Interviewer: The target is a bacterial flavodoxin-like domain-containing protein, with this sequence: MNKVNIVYYTFTGNTLRMVKAFEKGLQEAGVPFKSYSVVELKNDDEAFDCEILALASPANQTEAIEKEYFQPFMKRNAERFKDKKIYLFGTFGWGTGLYMSHWIKEVEELGAKIVELPMACKGSPNSETKEKLQEIAKKIATM

The starting minibinder is: QVEVFKTKREVAREALKYEALLVSMSYKNGLIIFIYEREDGSRFPVAMPADEKTFQRLKREYGFQ

Folding the sequences together gives this model.
Amino acid sequence: MNKVNIVYYTFTGNTLRMVKAFEKGLQEAGVPFKSYSVVELKNDDEAFDCEILALASPANQTEAIEKEYFQPFMKRNAERFKDKKIYLFGTFGWGTGLYMSHWIKEVEELGAKIVELPMACKGSPNSETKEKLQEIAKKIATM
Amino acid sequence: QVEVFKTKREVAREALKYEALLVSMSYKNGLIIFIYEREDGSRFPVAMPADEKTFQRLKREYGFQ
């Protein structure tokens, strides 16, 4: 069983709805987890005290993750991602979700190990997306 | 009776307090007015000062047309 922490940013609530679905899967699997809003995170060490770190960021426009909090979080913790097992998900308001492809490349260049296929959805997650996130969370918890 | 916050960060904190979903945006008298919906379906407005250029940028970014 894996300890899973989640670091997220949300403004519209769409990413938070994805986080809630993911948490529901972790809860059903019975694993310890903690969620941190990157806006309120005071001590990055707590977020990284886990076997698997889930990262949830909305897009900033179409090509990057959220600019004000999540990009700096990634940069100041760049060395911590080497060999770190992670999962990526989030939402975008317009475009095709290209930001997720760029984020995947970035974290792999940092040496991170992505443990399941990342999830990007447009707008608010529908029931199918929520169910998939729940199933991915259970898989991550037990792998 | 719209609460006005100075920054986008403060609006985000208010929305997070209620785990709310942004359901509409409008621009009026130098303010962006955000309408958030709580999990129980009730809605509340919050506002932030901004120029129209900022409003259009955020509206596009958040997927409101």

Designer: All structures and binding outcomes here are computed predictions, not measurements.

Interviewer: The first mutant combines Val11Pro, Glu19Asp and Leu22Lys. What do the original residues touch?

Designer: Val11, in the binder's first helix, rests on target Phe11. Loop residue Glu19 contacts target Leu16, Arg17 and Lys20, and strand residue Leu22 pairs its backbone with target Thr12. Computed binding goes down sharply, and no reliable pose emerges. Proline may disrupt the helix, but any of these mutations could be responsible.

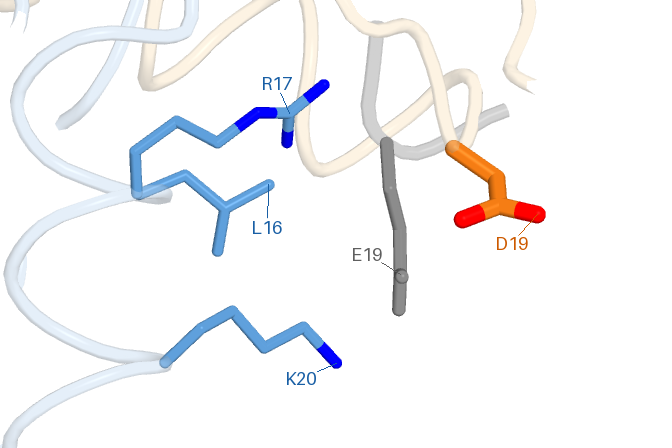
Glu19Asp, laid onto the earlier design's pose near target Leu16, Arg17 and Lys20, with the old side chain gray, the new one orange and target residues blue. Here and below, any dashes link polar atoms that lie close in one sampled model; a bond that most other predictions lack is treated as absent in the text.

Interviewer: What about Glu19Ala alone?

Designer: Glu19 packs against target Leu16, forms a salt bridge with Lys20 and hydrogen-bonds through its backbone to Arg17. With alanine, computed binding goes down. Of these contacts only the backbone bond survives, and binder Arg60 also stops packing on target Trp94. Glutamate's reach and charge probably both matter.

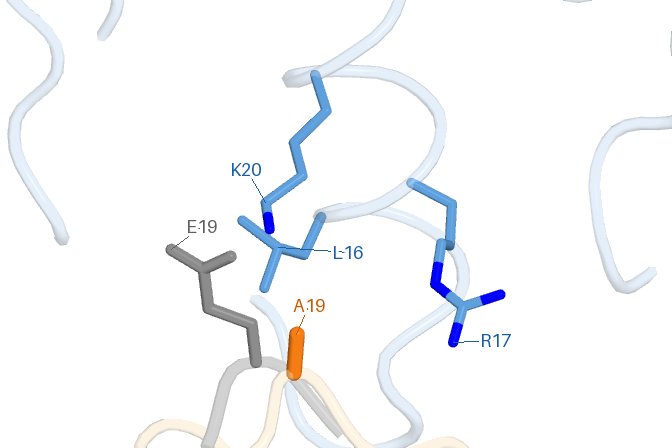
Glu19Ala beside target Leu16, Arg17 and Lys20.

Interviewer: How do Lys8Phe, Arg9Phe and Glu61Leu fare together?

Designer: In the first helix, Lys8 touches target Phe11 and pairs with Glu68, while Arg9 contacts target Val39 and Tyr69. Glu61, in the second helix, only grazes the target's loops around Gln61 and Trp94. Computed binding drops steeply, leaving the pose uncertain. Trading charges for bulky nonpolar groups may suit this surface poorly, though the effects can't be separated.

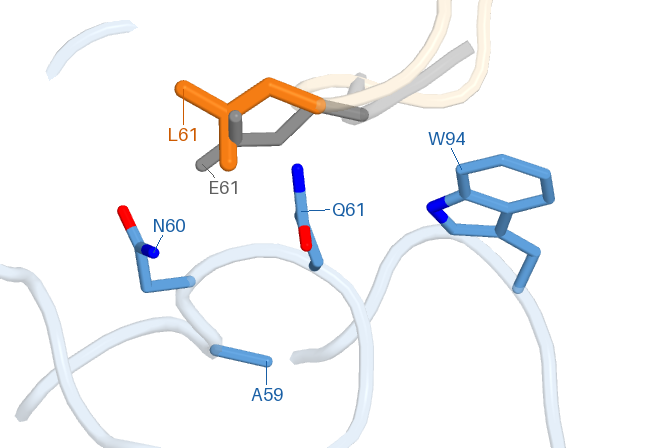
Glu61Leu near target Ala59, Asn60, Gln61 and Trp94.

Interviewer: And Lys8Leu, Ala12Ile and Glu61His?

Designer: Lys8 and Glu61 start as just described, and Ala12 sits against target Phe11. The result is a large fall in computed binding, with no dependable pose. Isoleucine might crowd Phe11, and leucine cannot pair with target Glu68, but no mutation is tested alone here.

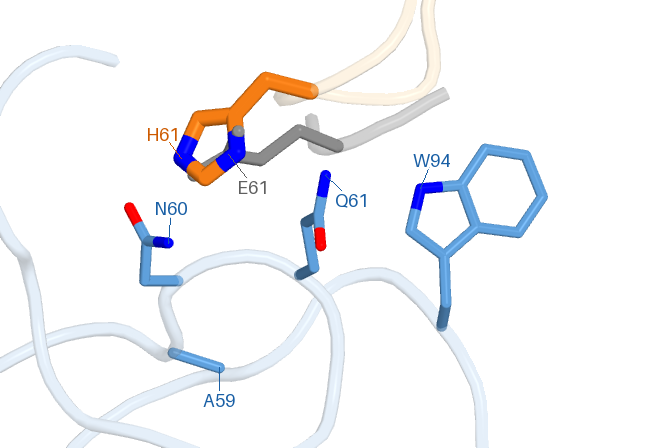
Glu61His near target Ala59, Asn60, Gln61 and Trp94.

Interviewer: What does Asn29Asp do?

Designer: Asn29 lies in a binder loop with no lasting target contact. Computed binding is essentially unchanged. Aspartate finds no partner either, which probably explains why the added charge matters so little.

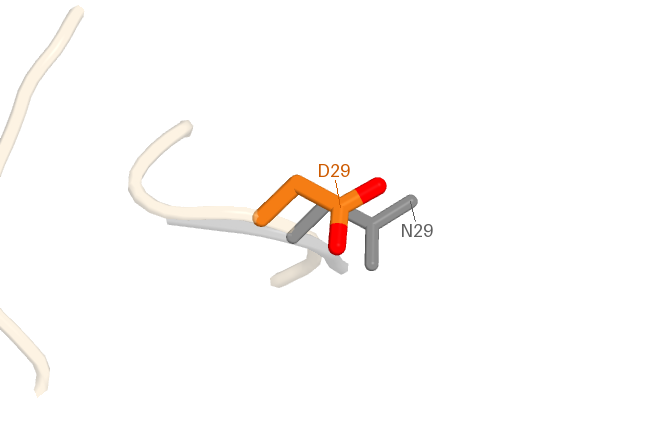
Asn29Asp, with no target residue close enough to draw.

Interviewer: What happens with Lys8Tyr?

Designer: Lys8 lies against target Phe11 and makes a salt bridge to Glu68. Computed binding goes down. Tyrosine still touches Phe11, but the salt bridge is gone, so a ring seems a poor substitute for the flexible, charged lysine.

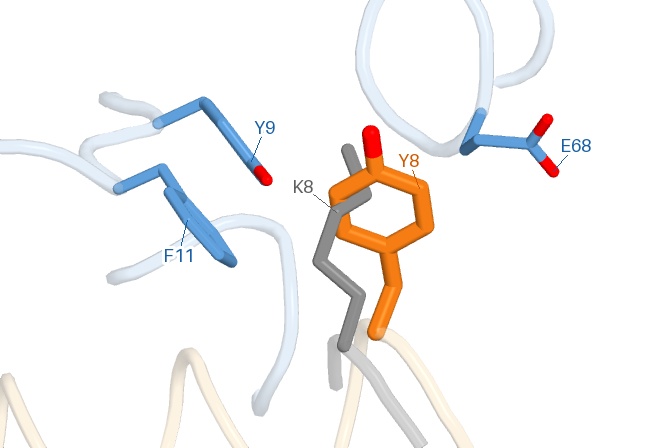
Lys8Tyr among target Tyr9, Phe11 and Glu68.

Interviewer: And Leu21Ala, in the binder's first strand?

Designer: Leu21 covers target Gly13 and Asn14. Shortening it sends computed binding down. Alanine hardly reaches the target, and binder Glu19 loses its packing on target Leu16. New contacts form with target Thr10, Thr12 and Arg17 elsewhere, but apparently don't compensate.

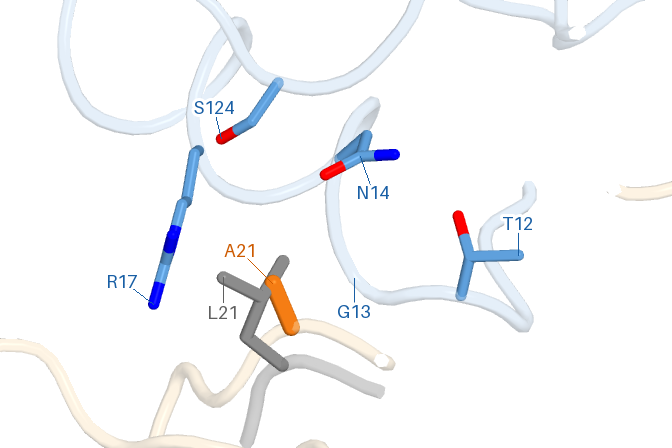
Leu21Ala near target Thr12, Gly13, Asn14 and Arg17.

Interviewer: How about its neighbor, with Leu22Tyr?

Designer: Leu22 packs on target Thr12, and their backbones share a hydrogen bond. Computed binding goes far down, and the binder can't be placed with confidence. The larger ring may prevent the close approach that backbone pairing requires.

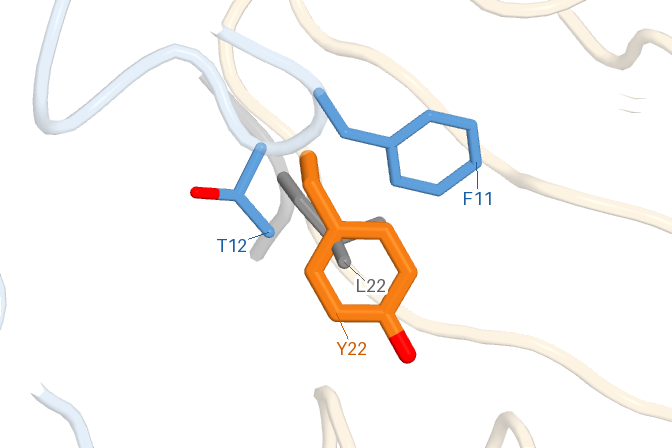
Leu22Tyr beside target Phe11 and Thr12.

Interviewer: What comes of Ala12Val?

Designer: Ala12 presses its methyl group against target Phe11. Valine lowers computed binding and leaves the pose in doubt. Space is probably tight, and branched valine also suits a helix less well. That fits the earlier mutant containing Ala12Ile.

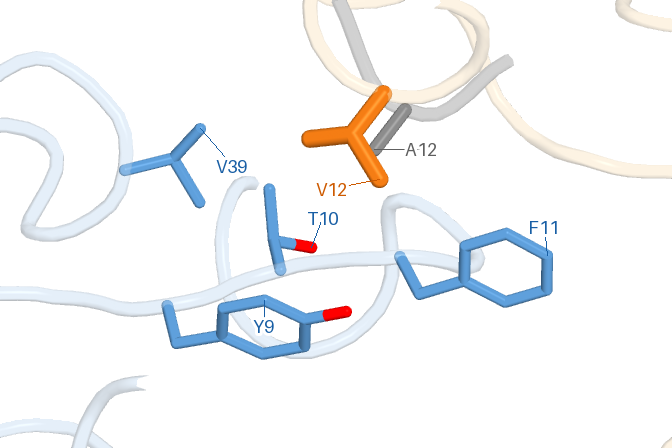
Ala12Val among target Tyr9, Thr10, Phe11 and Val39.

Interviewer: Back at position 21, what does Leu21Asp give?

Designer: It replaces the leucine lying over target Gly13 and Asn14, and computed binding goes up. Aspartate forms a salt bridge with target Arg17, although binder Arg60 loses its backbone bond to target Trp94. Since alanine lowers predicted binding, the benefit likely comes from charge rather than smaller size. This becomes the best design so far.

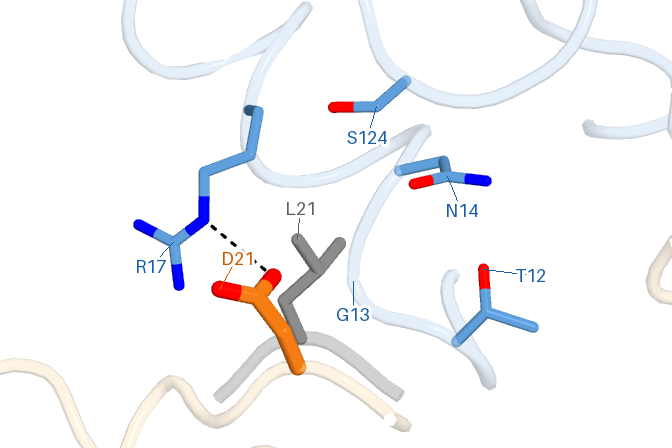
Leu21Asp near target Thr12, Gly13, Asn14 and Arg17.

Interviewer: With Asp21 in place, what about Phe34Ile?

Designer: Phe34, on the binder's second strand, packs against target Phe11. Computed binding plunges, and no convincing pose remains. Isoleucine is hydrophobic too, so the ring's shape and reach seem important, whether for meeting Phe11 or supporting the binder's fold.

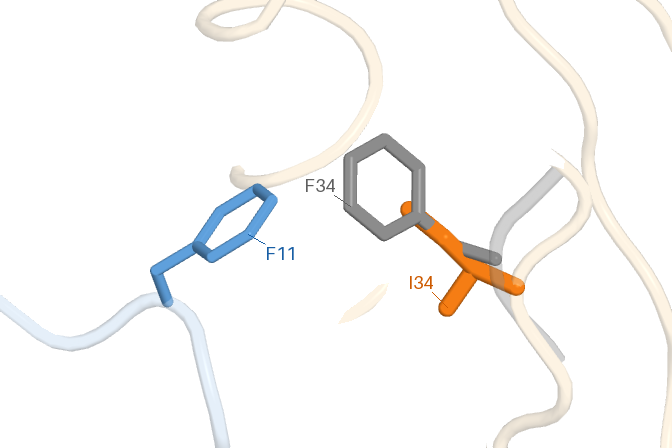
Phe34Ile beside target Phe11.

Interviewer: And Tyr62Phe, on that same Asp21 design?

Designer: Tyr62, in the second helix, rests on target Phe11 and Thr12. Computed binding goes up substantially. Phenylalanine keeps that packing, while binder Glu61 and the backbone of Arg57 gain hydrogen bonds to target Gln61. Binder Lys8 loses its salt bridge to target Glu68. Removing the hydroxyl may avoid burying a polar group and let the helix settle closer. This is now the best design so far.

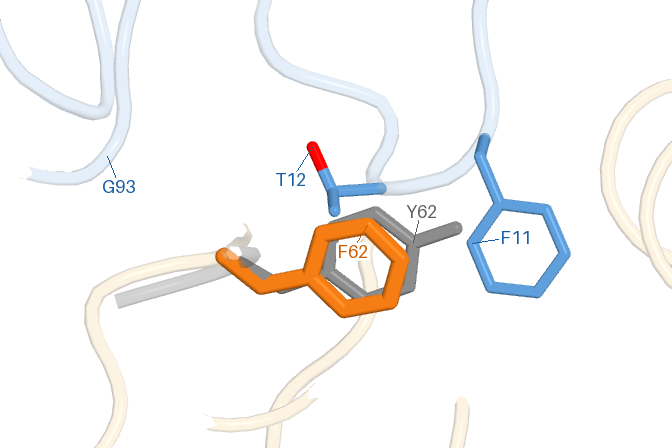
Tyr62Phe near target Phe11, Thr12 and Gly93.

Interviewer: What does Val4Thr do on top of that?

Designer: Val4 sits near the binder's N terminus, without any steady hold on the target. Computed binding stays about level. Threonine is similar in size and makes no lasting contact either, and the mutation isn't kept.

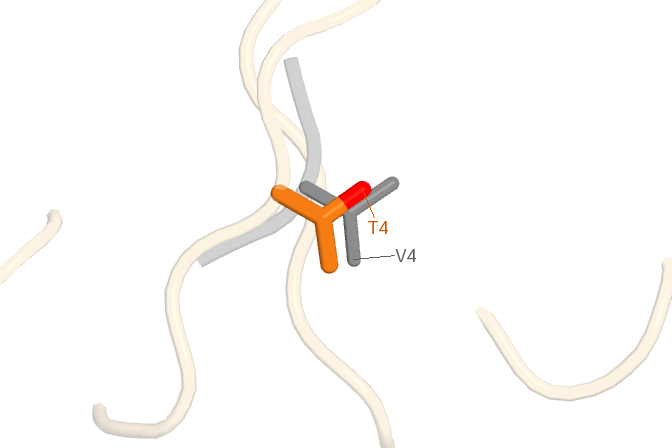
Val4Thr, with no target residue near enough to show.

Interviewer: Then Glu3Arg, Arg9Ala and Leu31Lys together?

Designer: Glu3, in a loop, and Leu31, in the second strand, have no persistent target contacts. Arg9 now packs on target Val39 and Tyr69. Computed binding goes up. Ala9 keeps only the Tyr69 contact, and neither Arg3 nor Lys31 engages the target steadily. The contacts don't explain the gain, and no single mutation can take credit. All three carry forward in the best design so far.

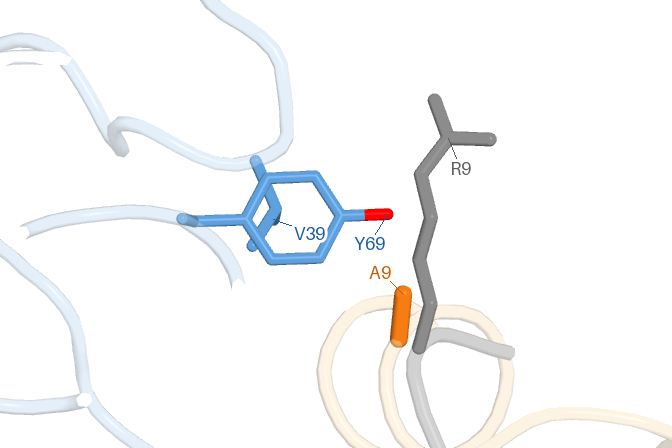
Arg9Ala beside target Val39 and Tyr69.

Interviewer: How does Glu61Gln compare with that design?

Designer: Binder Glu61 now packs on target Asn60 and Gln61, and hydrogen-bonds to that glutamine's backbone and side chain. Down goes computed binding. The new glutamine keeps the packing and side-chain bond, but its backbone partner becomes target Ala59. The contacts look similar, so a preference for the charged carboxylate is only a tentative explanation.

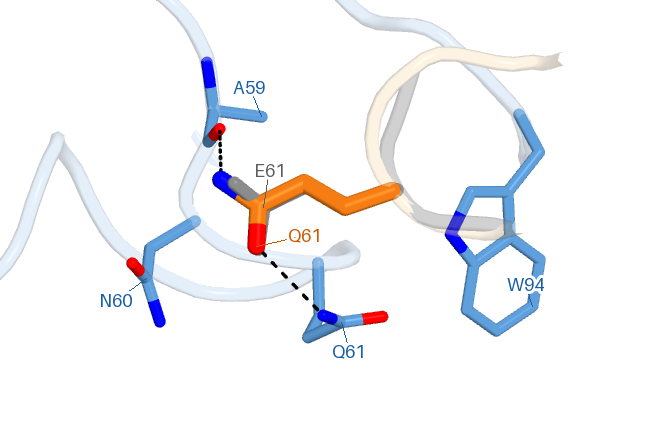
Glu61Gln near target Ala59, Asn60, Gln61 and Trp94.

Interviewer: What about Asp21Ser, Glu39Met and Glu61Leu?

Designer: Binder Asp21 and loop residue Glu39 both form salt bridges with target Arg17, and Glu61 bonds to target Gln61. Computed binding goes down a long way. Ser21 offers Arg17 just a hydrogen bond, Met39 loses contact, and Leu61 only packs. Binder Arg57 also releases target Gln61, while Lys8 regains target Glu68. The lost polar contacts probably add up, but their shares are unknown.

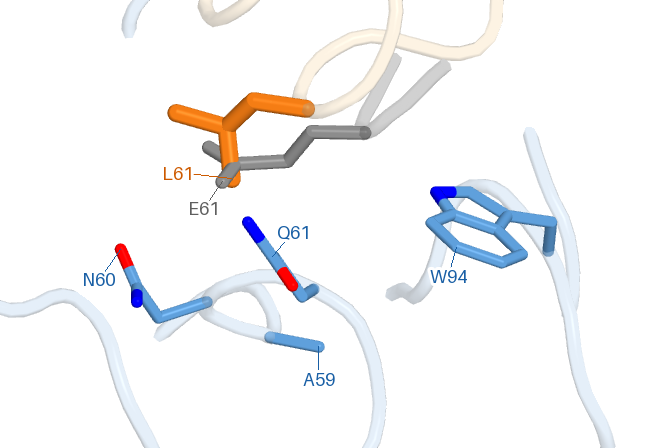
Glu61Leu beside target Ala59, Asn60, Gln61 and Trp94.

Interviewer: And Leu16Ile?

Designer: The binder's Leu16, in its first helix, nestles against the target's Tyr8 and Leu16. Isoleucine brings computed binding down. It touches target Thr10 instead, and binder Arg13 picks up packing on target Val39. Branching closer to the backbone seems to steer the side chain away from leucine's hydrophobic partners.

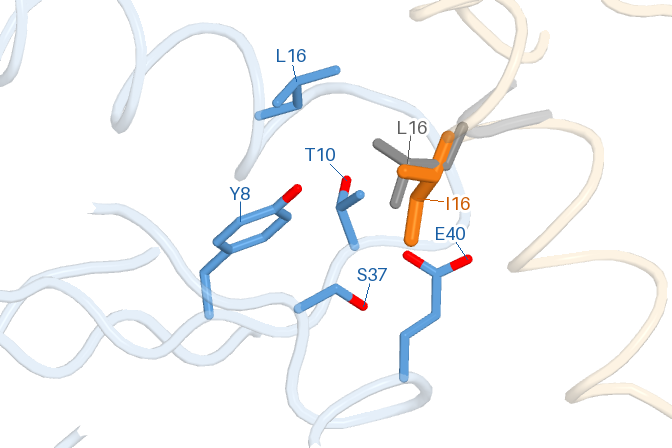
Leu16Ile among target Tyr8, Thr10, Leu16, Ser37 and Glu40.

Interviewer: Which design is best overall?

Designer: The one carrying Leu21Asp, Tyr62Phe, Glu3Arg, Arg9Ala and Leu31Lys. Its computed binding is far above the starting design's, and its interface is predicted with confidence. The sequence is: QVRVFKTKAEVAREALKYEADLVSMSYKNGKIIFIYEREDGSRFPVAMPADEKTFQRLKREFGFQ

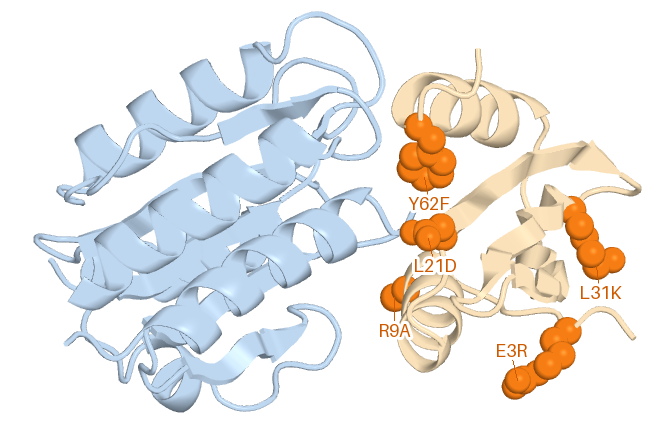
The final complex, with the target pale blue, the binder pale orange and side chains that differ from the start as orange spheres.

Interviewer: So what does this target want from a binder?

Designer: The predictions favor a close, mostly nonpolar fit around target Phe11, provided by binder Lys8, Val11, Ala12, Phe34 and Phe62. They prefer a small residue at 12, an aromatic ring at 34, phenylalanine over tyrosine at 62 and lysine over tyrosine at 8. Binder Tyr36 and Leu22 hydrogen-bond to the backbone of target Phe11 and Thr12, respectively, and leucine at 16 suits the target's Tyr8 and Leu16.

Around that center, the predictions favor acidic side chains: binder Glu19 for target Lys20, Asp21 alongside Glu39 for target Arg17, and Glu61 for target Gln61. They argue against removing those charges, adding bulk at 12 or 22, or putting isoleucine at 16 or 34. The swaps at binder positions 4 and 29, which make no steady contact, leave predicted binding much the same.